A histidine on one of the target's strands stood out in this site, able both to pack against a side chain and to hydrogen bond with one. The target was an addiction module antitoxin from Mastigocoleus, or possibly one domain of it, and its partner was an 85-residue minibinder. All structures and outcomes described here came from modelling, and none was checked by experiment.

Target sequence: MQNKSSFIHVEATTKFQRNIRILANKNRNIRNDIEPVIKQLESGDLPGYLVPGVGYTIFKLRVKNSDIQNGKNAEYQIIYYLKTATNIILVTIHNTMKSFSNYS

Starting binder: SEEEREERDKIAVPIMIAMIFYLLKIAPPKFKKKLLKIFTNILEQDSPEEALDHFDELLDVMNEIEEDLEEERRRRRRRRRRRRR

Backbone model:
Amino acid sequence: MQNKSSFIHVEATTKFQRNIRILANKNRNIRNDIEPVIKQLESGDLPGYLVPGVGYTIFKLRVKNSDIQNGKNAEYQIIYYLKTATNIILVTIHNTMKSFSNYS
Amino acid sequence: SEEEREERDKIAVPIMIAMIFYLLKIAPPKFKKKLLKIFTNILEQDSPEEALDHFDELLDVMNEIEEDLEEERRRRRRRRRRRRR
């Protein structure tokens, strides 16, 4: 009966949605990787690192990229904003993988 | 609706700007011009969606700053252990 109070409404910017579509082209499991994080947020858990001193309650969250098993840059970075106690905006998602094998 | 999408994007732009000012405060001097350029590019955009396109570059710079600060901390720790006297 009281579980409703622990649910947070999670919405996303256009940037977040577009980046998911772009990333999905090379990272077929991105939605599977991100879905548990969205459910975690909806339940009231606020994972990640609080960015201090910004003036907004902003978290930087790293999520494992299951399409890439190498250690380096095998993560997505999500920036999310806790707008109110019950409302989160997914601001952007970024693949942290930068190929050091850019042999030009 | 388009208005609802634009409002969500509008909320995110001040957050980008605030993050830039946070990074300007903590970053080594060599990153300041790059951060200011991203800030200027955001302000030149007429739509929130276009301004948000610069978030990818901002996060890249943020990651570079974090790596540089971590390396600097390792160097400072080694210098303190060496005892110059």

The binder met the target with two helices. Helix 1 laid Ile11, Ile15, Ala18 and Tyr22 along a largely hydrophobic surface that included the target's Val54, Tyr56, Ile58 and Tyr81. Helix 3 touched that histidine, His94, and offered acidic side chains to the target's Lys15, Arg18 and Lys60. Each mutant was made from the best design so far, called the current lead, and compared with it.

The Met62Trp mutant was predicted to bind more tightly than the starting design. Both side chains at this helix 3 position packed against the target's Val51 and Lys60, so the broad indole ring probably covered the same surface more fully. Meanwhile, the binder's Asn63 traded a hydrogen bond with the target's Lys60 for one with Thr96, and the binder's Met19 lost its packing on the target's Val54. This mutant became the current lead.

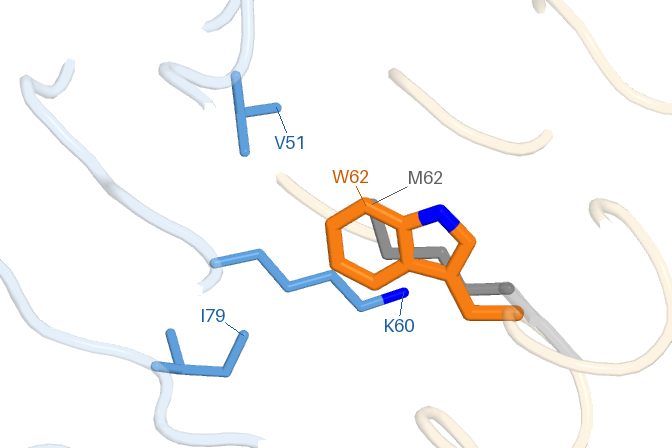
Met62Trp beside the target's Val51, Lys60 and Ile79, with the old side chain in gray, the new one in orange and target residues in blue. These views use one predicted model apiece and draw its polar contacts as dashes; the text goes by what most predictions agree on, which may be fewer bonds.

A mutant combining Ile15Leu, Asp56Val and Asn63Phe was built from the current lead and was predicted to be a far weaker binder. In helix 1, Ile15 had rested on the target's Tyr56, Ile58 and Tyr81. In helix 3, Asp56 had made polar contacts with the target's Lys15 and Asn19, and Asn63 with Gln77 and Thr96. The mutant could not be placed reliably on the target. Replacing polar groups with hydrophobic ones may have been costly, but no single swap could be blamed.

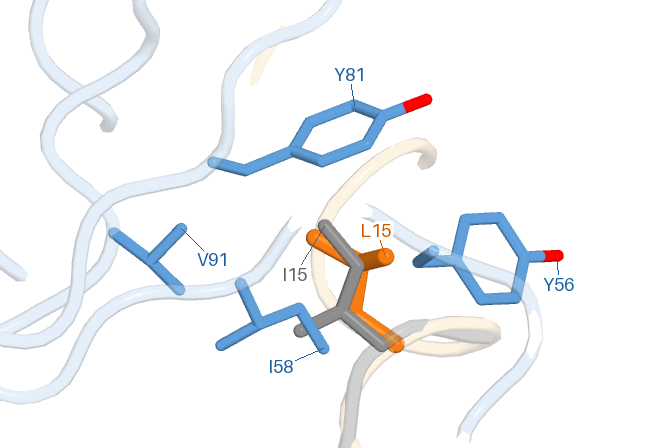
Ile15Leu with the target's Tyr56, Ile58, Tyr81 and Val91.

When Arg8Ile was assessed, it outperformed the current lead in predicted binding. The helix 1 arginine had formed a salt bridge with the target's Glu11 and a hydrogen bond to the backbone of Ala12. Isoleucine gave these up but packed on Glu11, Thr13 and Ile89, suggesting that a compact side chain suited this patch better than a long, charged one. The binder's Trp62 also reached the target's Ile79. The swap was carried forward.

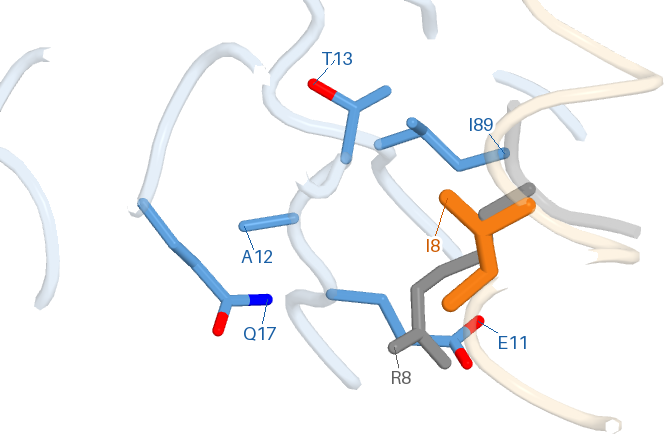
Arg8Ile with the target's Glu11, Ala12, Thr13 and Ile89.

Pro14Lys left predicted binding about the same. Proline in helix 1 had only grazed the target's Tyr56, and the longer, charged lysine did no more. The swap was not kept.

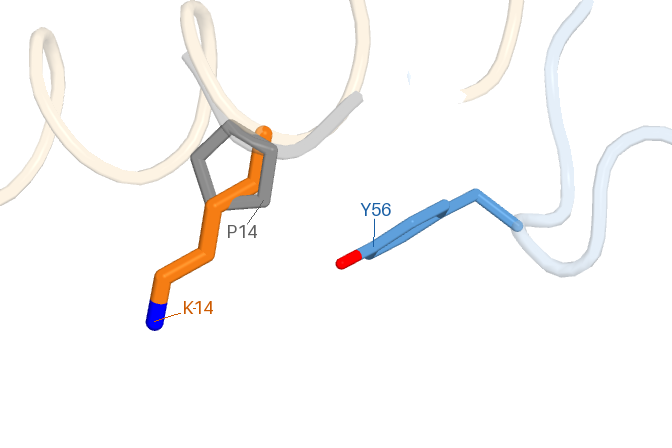
Pro14Lys near the target's Tyr56.

The Asp60Glu mutant was expected to bind about as tightly as the current lead. In helix 3, a hydrogen bond to the target's His94 gave way to packing against the same residue, apparently an even trade. Aspartate stayed.

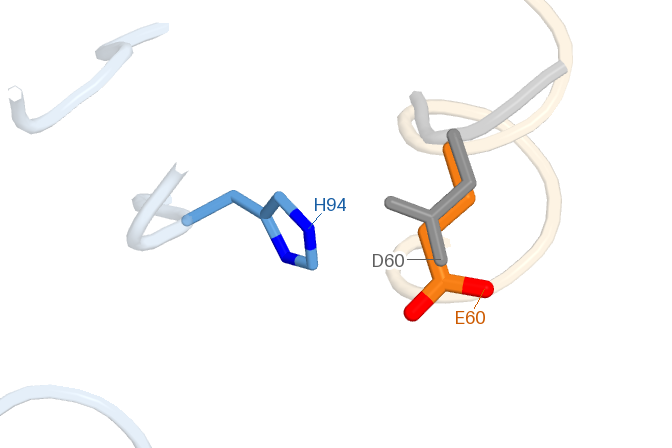
Asp60Glu beside the target's His94.

Asp9Glu, made next, gave a far weaker binder in the model. The helix 1 aspartate had hydrogen bonded to both the backbone and side chain of the target's Thr14. Glutamate kept those bonds and added packing on Thr13, so its own contacts did not explain the loss. Its extra length may have shifted the binder: Ile11, Leu52 and Trp62 lost packing on the target's Ile89, Thr13 and Ile79, respectively, although other contacts formed. The lead was unchanged.

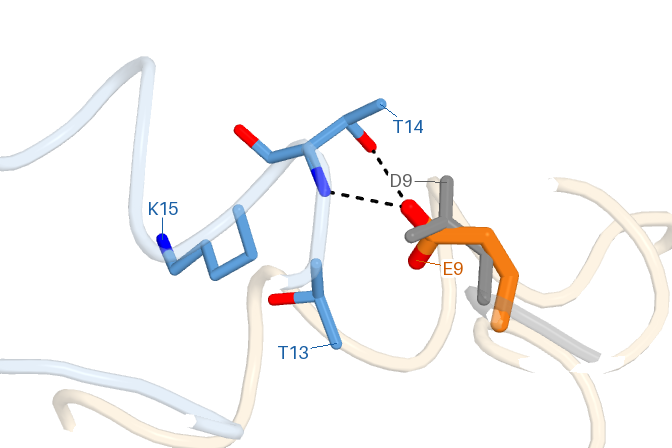
Asp9Glu with the target's Thr13, Thr14 and Lys15.

On assessment, Pro14Glu performed like the current lead in predicted binding. Unlike proline, glutamate hydrogen bonded to the target's Tyr56, while the binder's Arg5 and Leu52 lost packing on the target's Thr14 and Thr13. With neither charge helping, this position seemed peripheral, and proline remained.

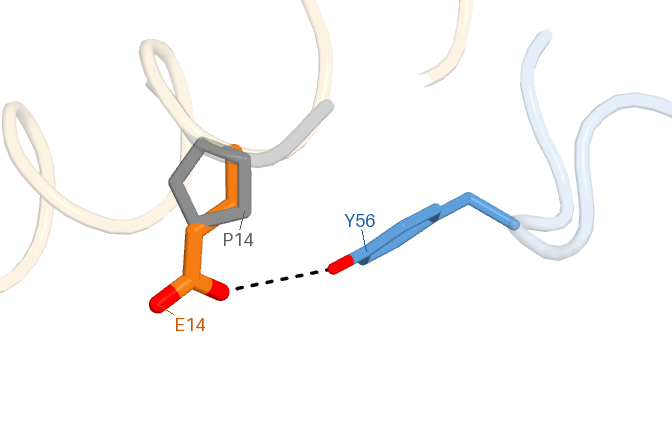
Pro14Glu near the target's Tyr56.

Together, Ile8Leu, Leu52Met and Arg74Gln left the binder weaker by prediction. Leucine at position 8 touched the same target residues as isoleucine. In helix 3, Met52 kept the target's Lys15 but lost Thr13, and Gln74 gave up the arginine's packing on the target's Tyr103. The lost packing might account for the decline, though the swaps were not separated. None was kept.

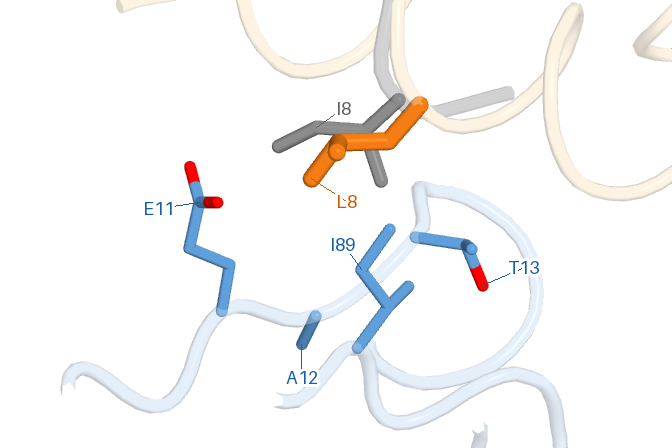
Ile8Leu with the target's Glu11, Ala12, Thr13 and Ile89.

The Glu49Ala mutant was predicted to hold the target about as tightly as the current lead. In that lead, this helix 3 glutamate only brushed the target's Thr14, as did alanine, so there was probably little to lose. Glutamate was retained.

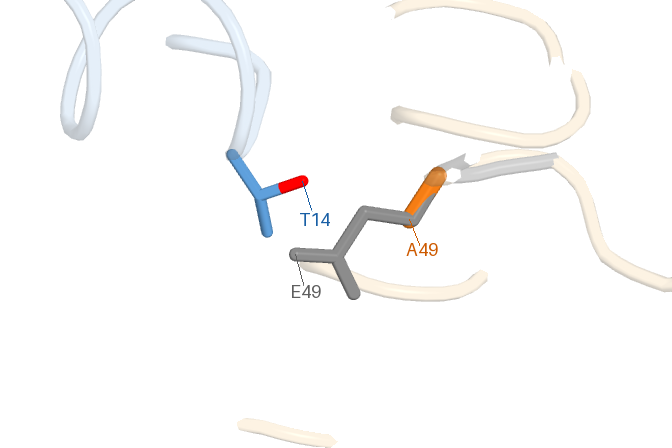
Glu49Ala near the target's Thr14.

A mutant carrying Ile8Ser, Asp53Ser and Glu70Tyr was built next, and its computed binding was neither stronger nor weaker. Ser8 still packed on the target's Thr13 and Ile89 and hydrogen bonded to Glu11. In helix 3, Ser53 lost the aspartate's salt bridge to the target's Arg18, while Tyr70 found packing on Tyr103 where glutamate had no lasting contact. Gains and losses may have cancelled, and the lead stood.

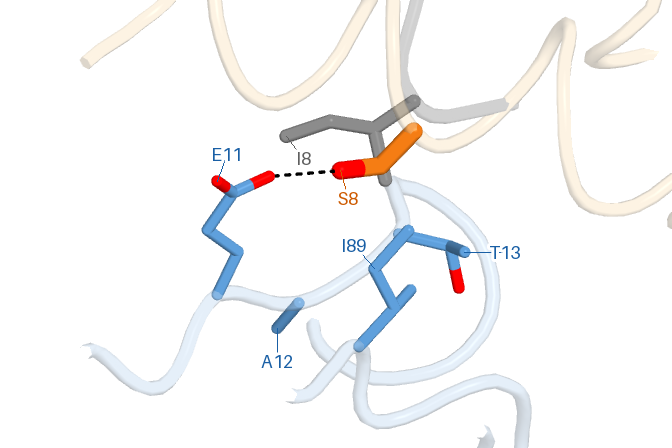
Ile8Ser with the target's Glu11, Ala12, Thr13 and Ile89.

Glu67Gln was assessed and matched the current lead in predicted binding. The helix 3 glutamate had formed a salt bridge with the target's Lys98, which neutral glutamine scarcely reached. That ion pair evidently added little, as is common where water competes for the charges. The swap was set aside.

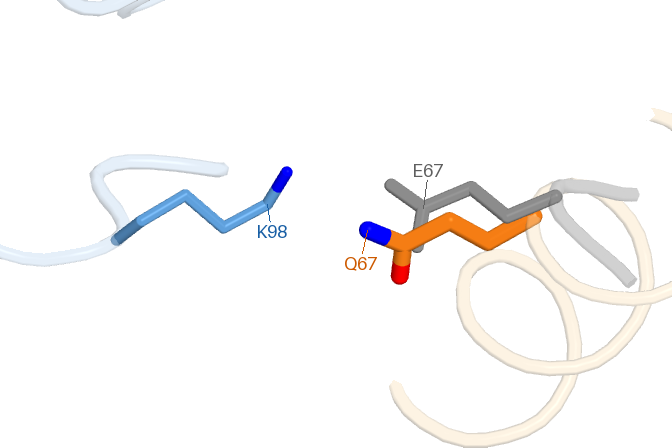
Glu67Gln beside the target's Lys98.

The combination of Arg5His, Ile15His and Leu52Tyr left a far weaker binder in the prediction. In helix 1, His5 largely lost the arginine's packing on the target's Thr14, while His15 still lay against Tyr56, Ile58 and Tyr81. Tyr52 kept contact with the target's Lys15 but lost Thr13. A polar imidazole may have fitted poorly into isoleucine's hydrophobic seat, but that swap was never tested alone. All were discarded.

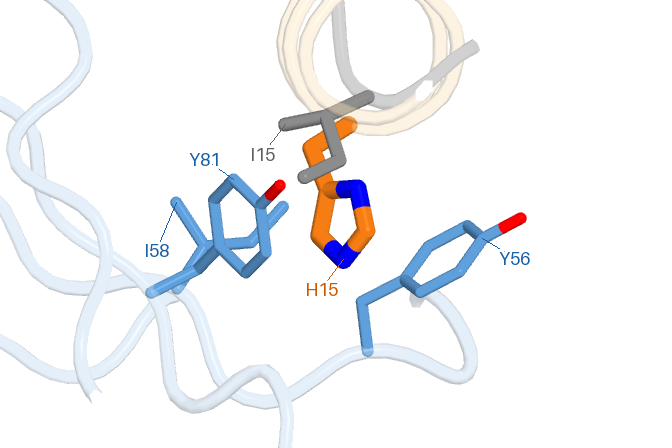
Ile15His with the target's Tyr56, Ile58 and Tyr81.

The Glu49Asp mutant was computed to bind about as tightly as the current lead. Where glutamate had hardly met the target, aspartate packed on its Thr14 and formed a salt bridge with Arg18, though the binder's Arg5 lost its packing on Thr14. As with alanine, position 49 seemed to matter little, and the lead stayed.

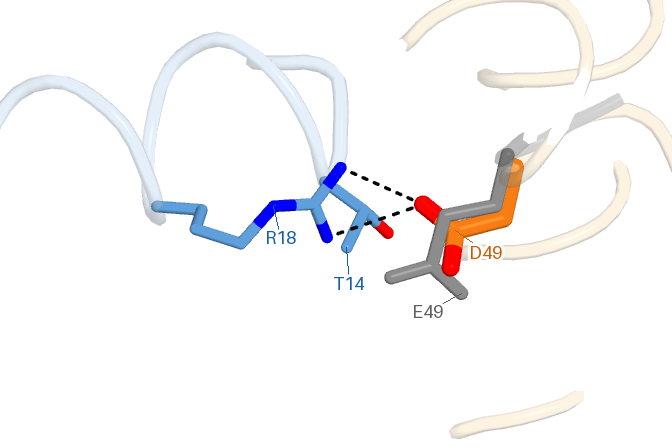
Glu49Asp with the target's Thr14 and Arg18.

Glu71Leu, built from the same lead, was predicted to be neither stronger nor weaker. Neither side chain at this helix 3 position touched the target consistently, so the added hydrophobic surface apparently had nothing to rest on. It was not adopted.

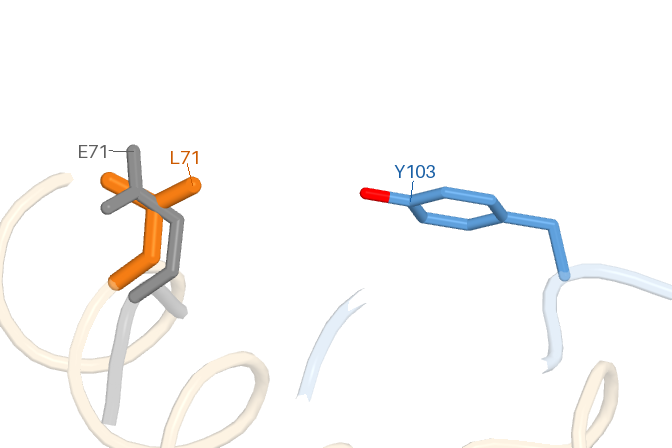
Glu71Leu shown with the target's Tyr103.

Assessed together, Arg5Gln, Met19Ile and Leu59Met outperformed the current lead in predicted binding. In helix 1, Gln5 replaced packing on the target's Thr14 with hydrogen bonds to Gln17 and the Ala12 backbone. Ile19 packed on the target's Ile58, whereas methionine had only skimmed Val54 and Ile79. In helix 3, flexible Met59 kept leucine's contacts with the target's Ile79 and His94 and extended to Gln77 and Thr92. Each change plausibly improved the fit, so the credit belonged to the set, which became the current lead.

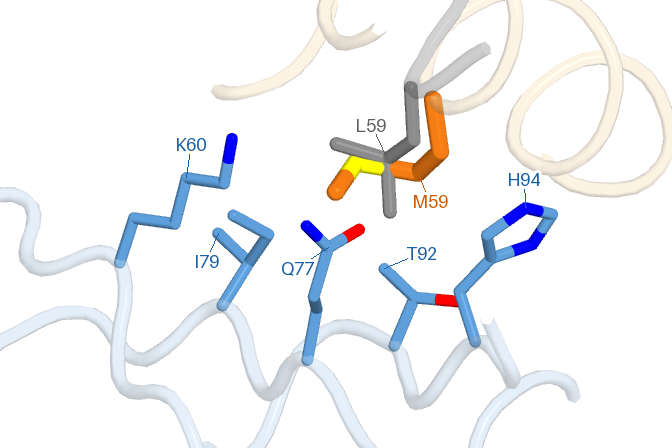
Leu59Met with the target's Gln77, Ile79, Thr92 and His94.

Ile11Thr left an equally good binder by prediction. Isoleucine in helix 1 had packed on the target's Tyr81, Lys83 and Ile89, whereas threonine hydrogen bonded to Tyr81. Polar contact seemed to compensate for lost packing, and isoleucine stayed.

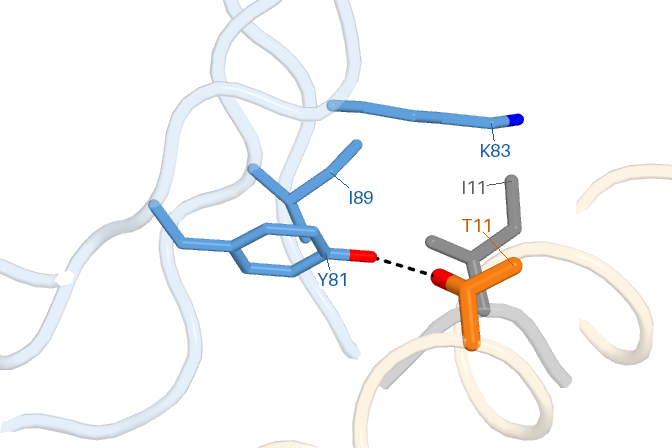
Ile11Thr with the target's Tyr81, Lys83 and Ile89.

The Glu66Gln mutant was expected to bind about as tightly as the current lead. It removed helix 3 salt bridges to the target's Lys60 and Arg62, leaving only a glancing contact with Arg62. These ion pairs, too, seemed to contribute little. The swap was not carried forward.

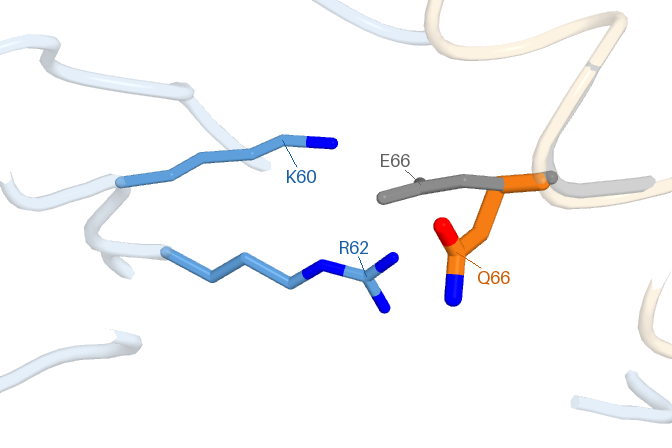
Glu66Gln with the target's Lys60 and Arg62.

The best design therefore carried Arg5Gln, Arg8Ile, Met19Ile, Leu59Met and Met62Trp. It was predicted to bind far more tightly than the starting design, with a confidently modelled interface.

Final binder: SEEEQEEIDKIAVPIMIAIIFYLLKIAPPKFKKKLLKIFTNILEQDSPEEALDHFDELMDVWNEIEEDLEEERRRRRRRRRRRRR

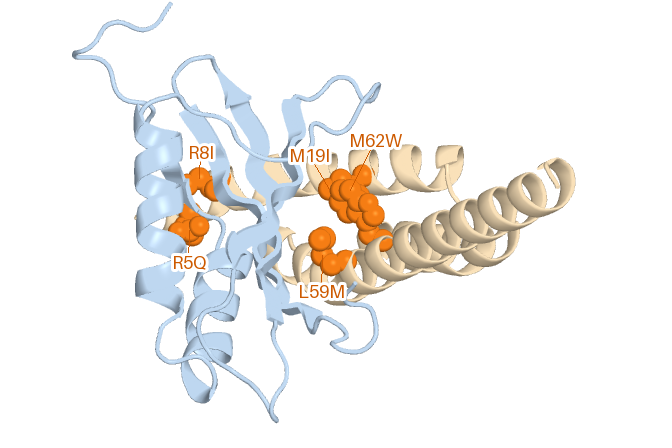
The final complex, with the target in pale blue, the binder in pale orange and the side chains that differ from the start as orange spheres.

For this target, the predictions favored close packing across the strands and neighboring loops. On binder helix 3, that meant tryptophan at 62 over the target's Val51, Lys60 and Ile79. On helix 1, it meant a compact side chain at 8 reaching the target's Thr13 and Ile89, with isoleucine the supported choice. Gln5, Ile19 and Met59 were favored as a group, supplying hydrogen bonds near the target's Gln17 and packing on Ile58 and around His94.

The predictions also favored keeping the short aspartate at binder position 9, against the target's Thr14, where even glutamate was very costly. The binder's Ile15 and Leu52 and its polar Asp56 and Asn63 were best left alone, although they were changed only in combinations. Binder positions 11, 14, 49, 60, 66, 67 and 71 tolerated the swaps tried, and adding or removing a salt bridge at 49, 66 or 67 made little predicted difference. The changes to avoid were lengthening position 9 and, less certainly, putting a polar ring in the hydrophobic seat at 15 or hydrophobic side chains at 56 and 63.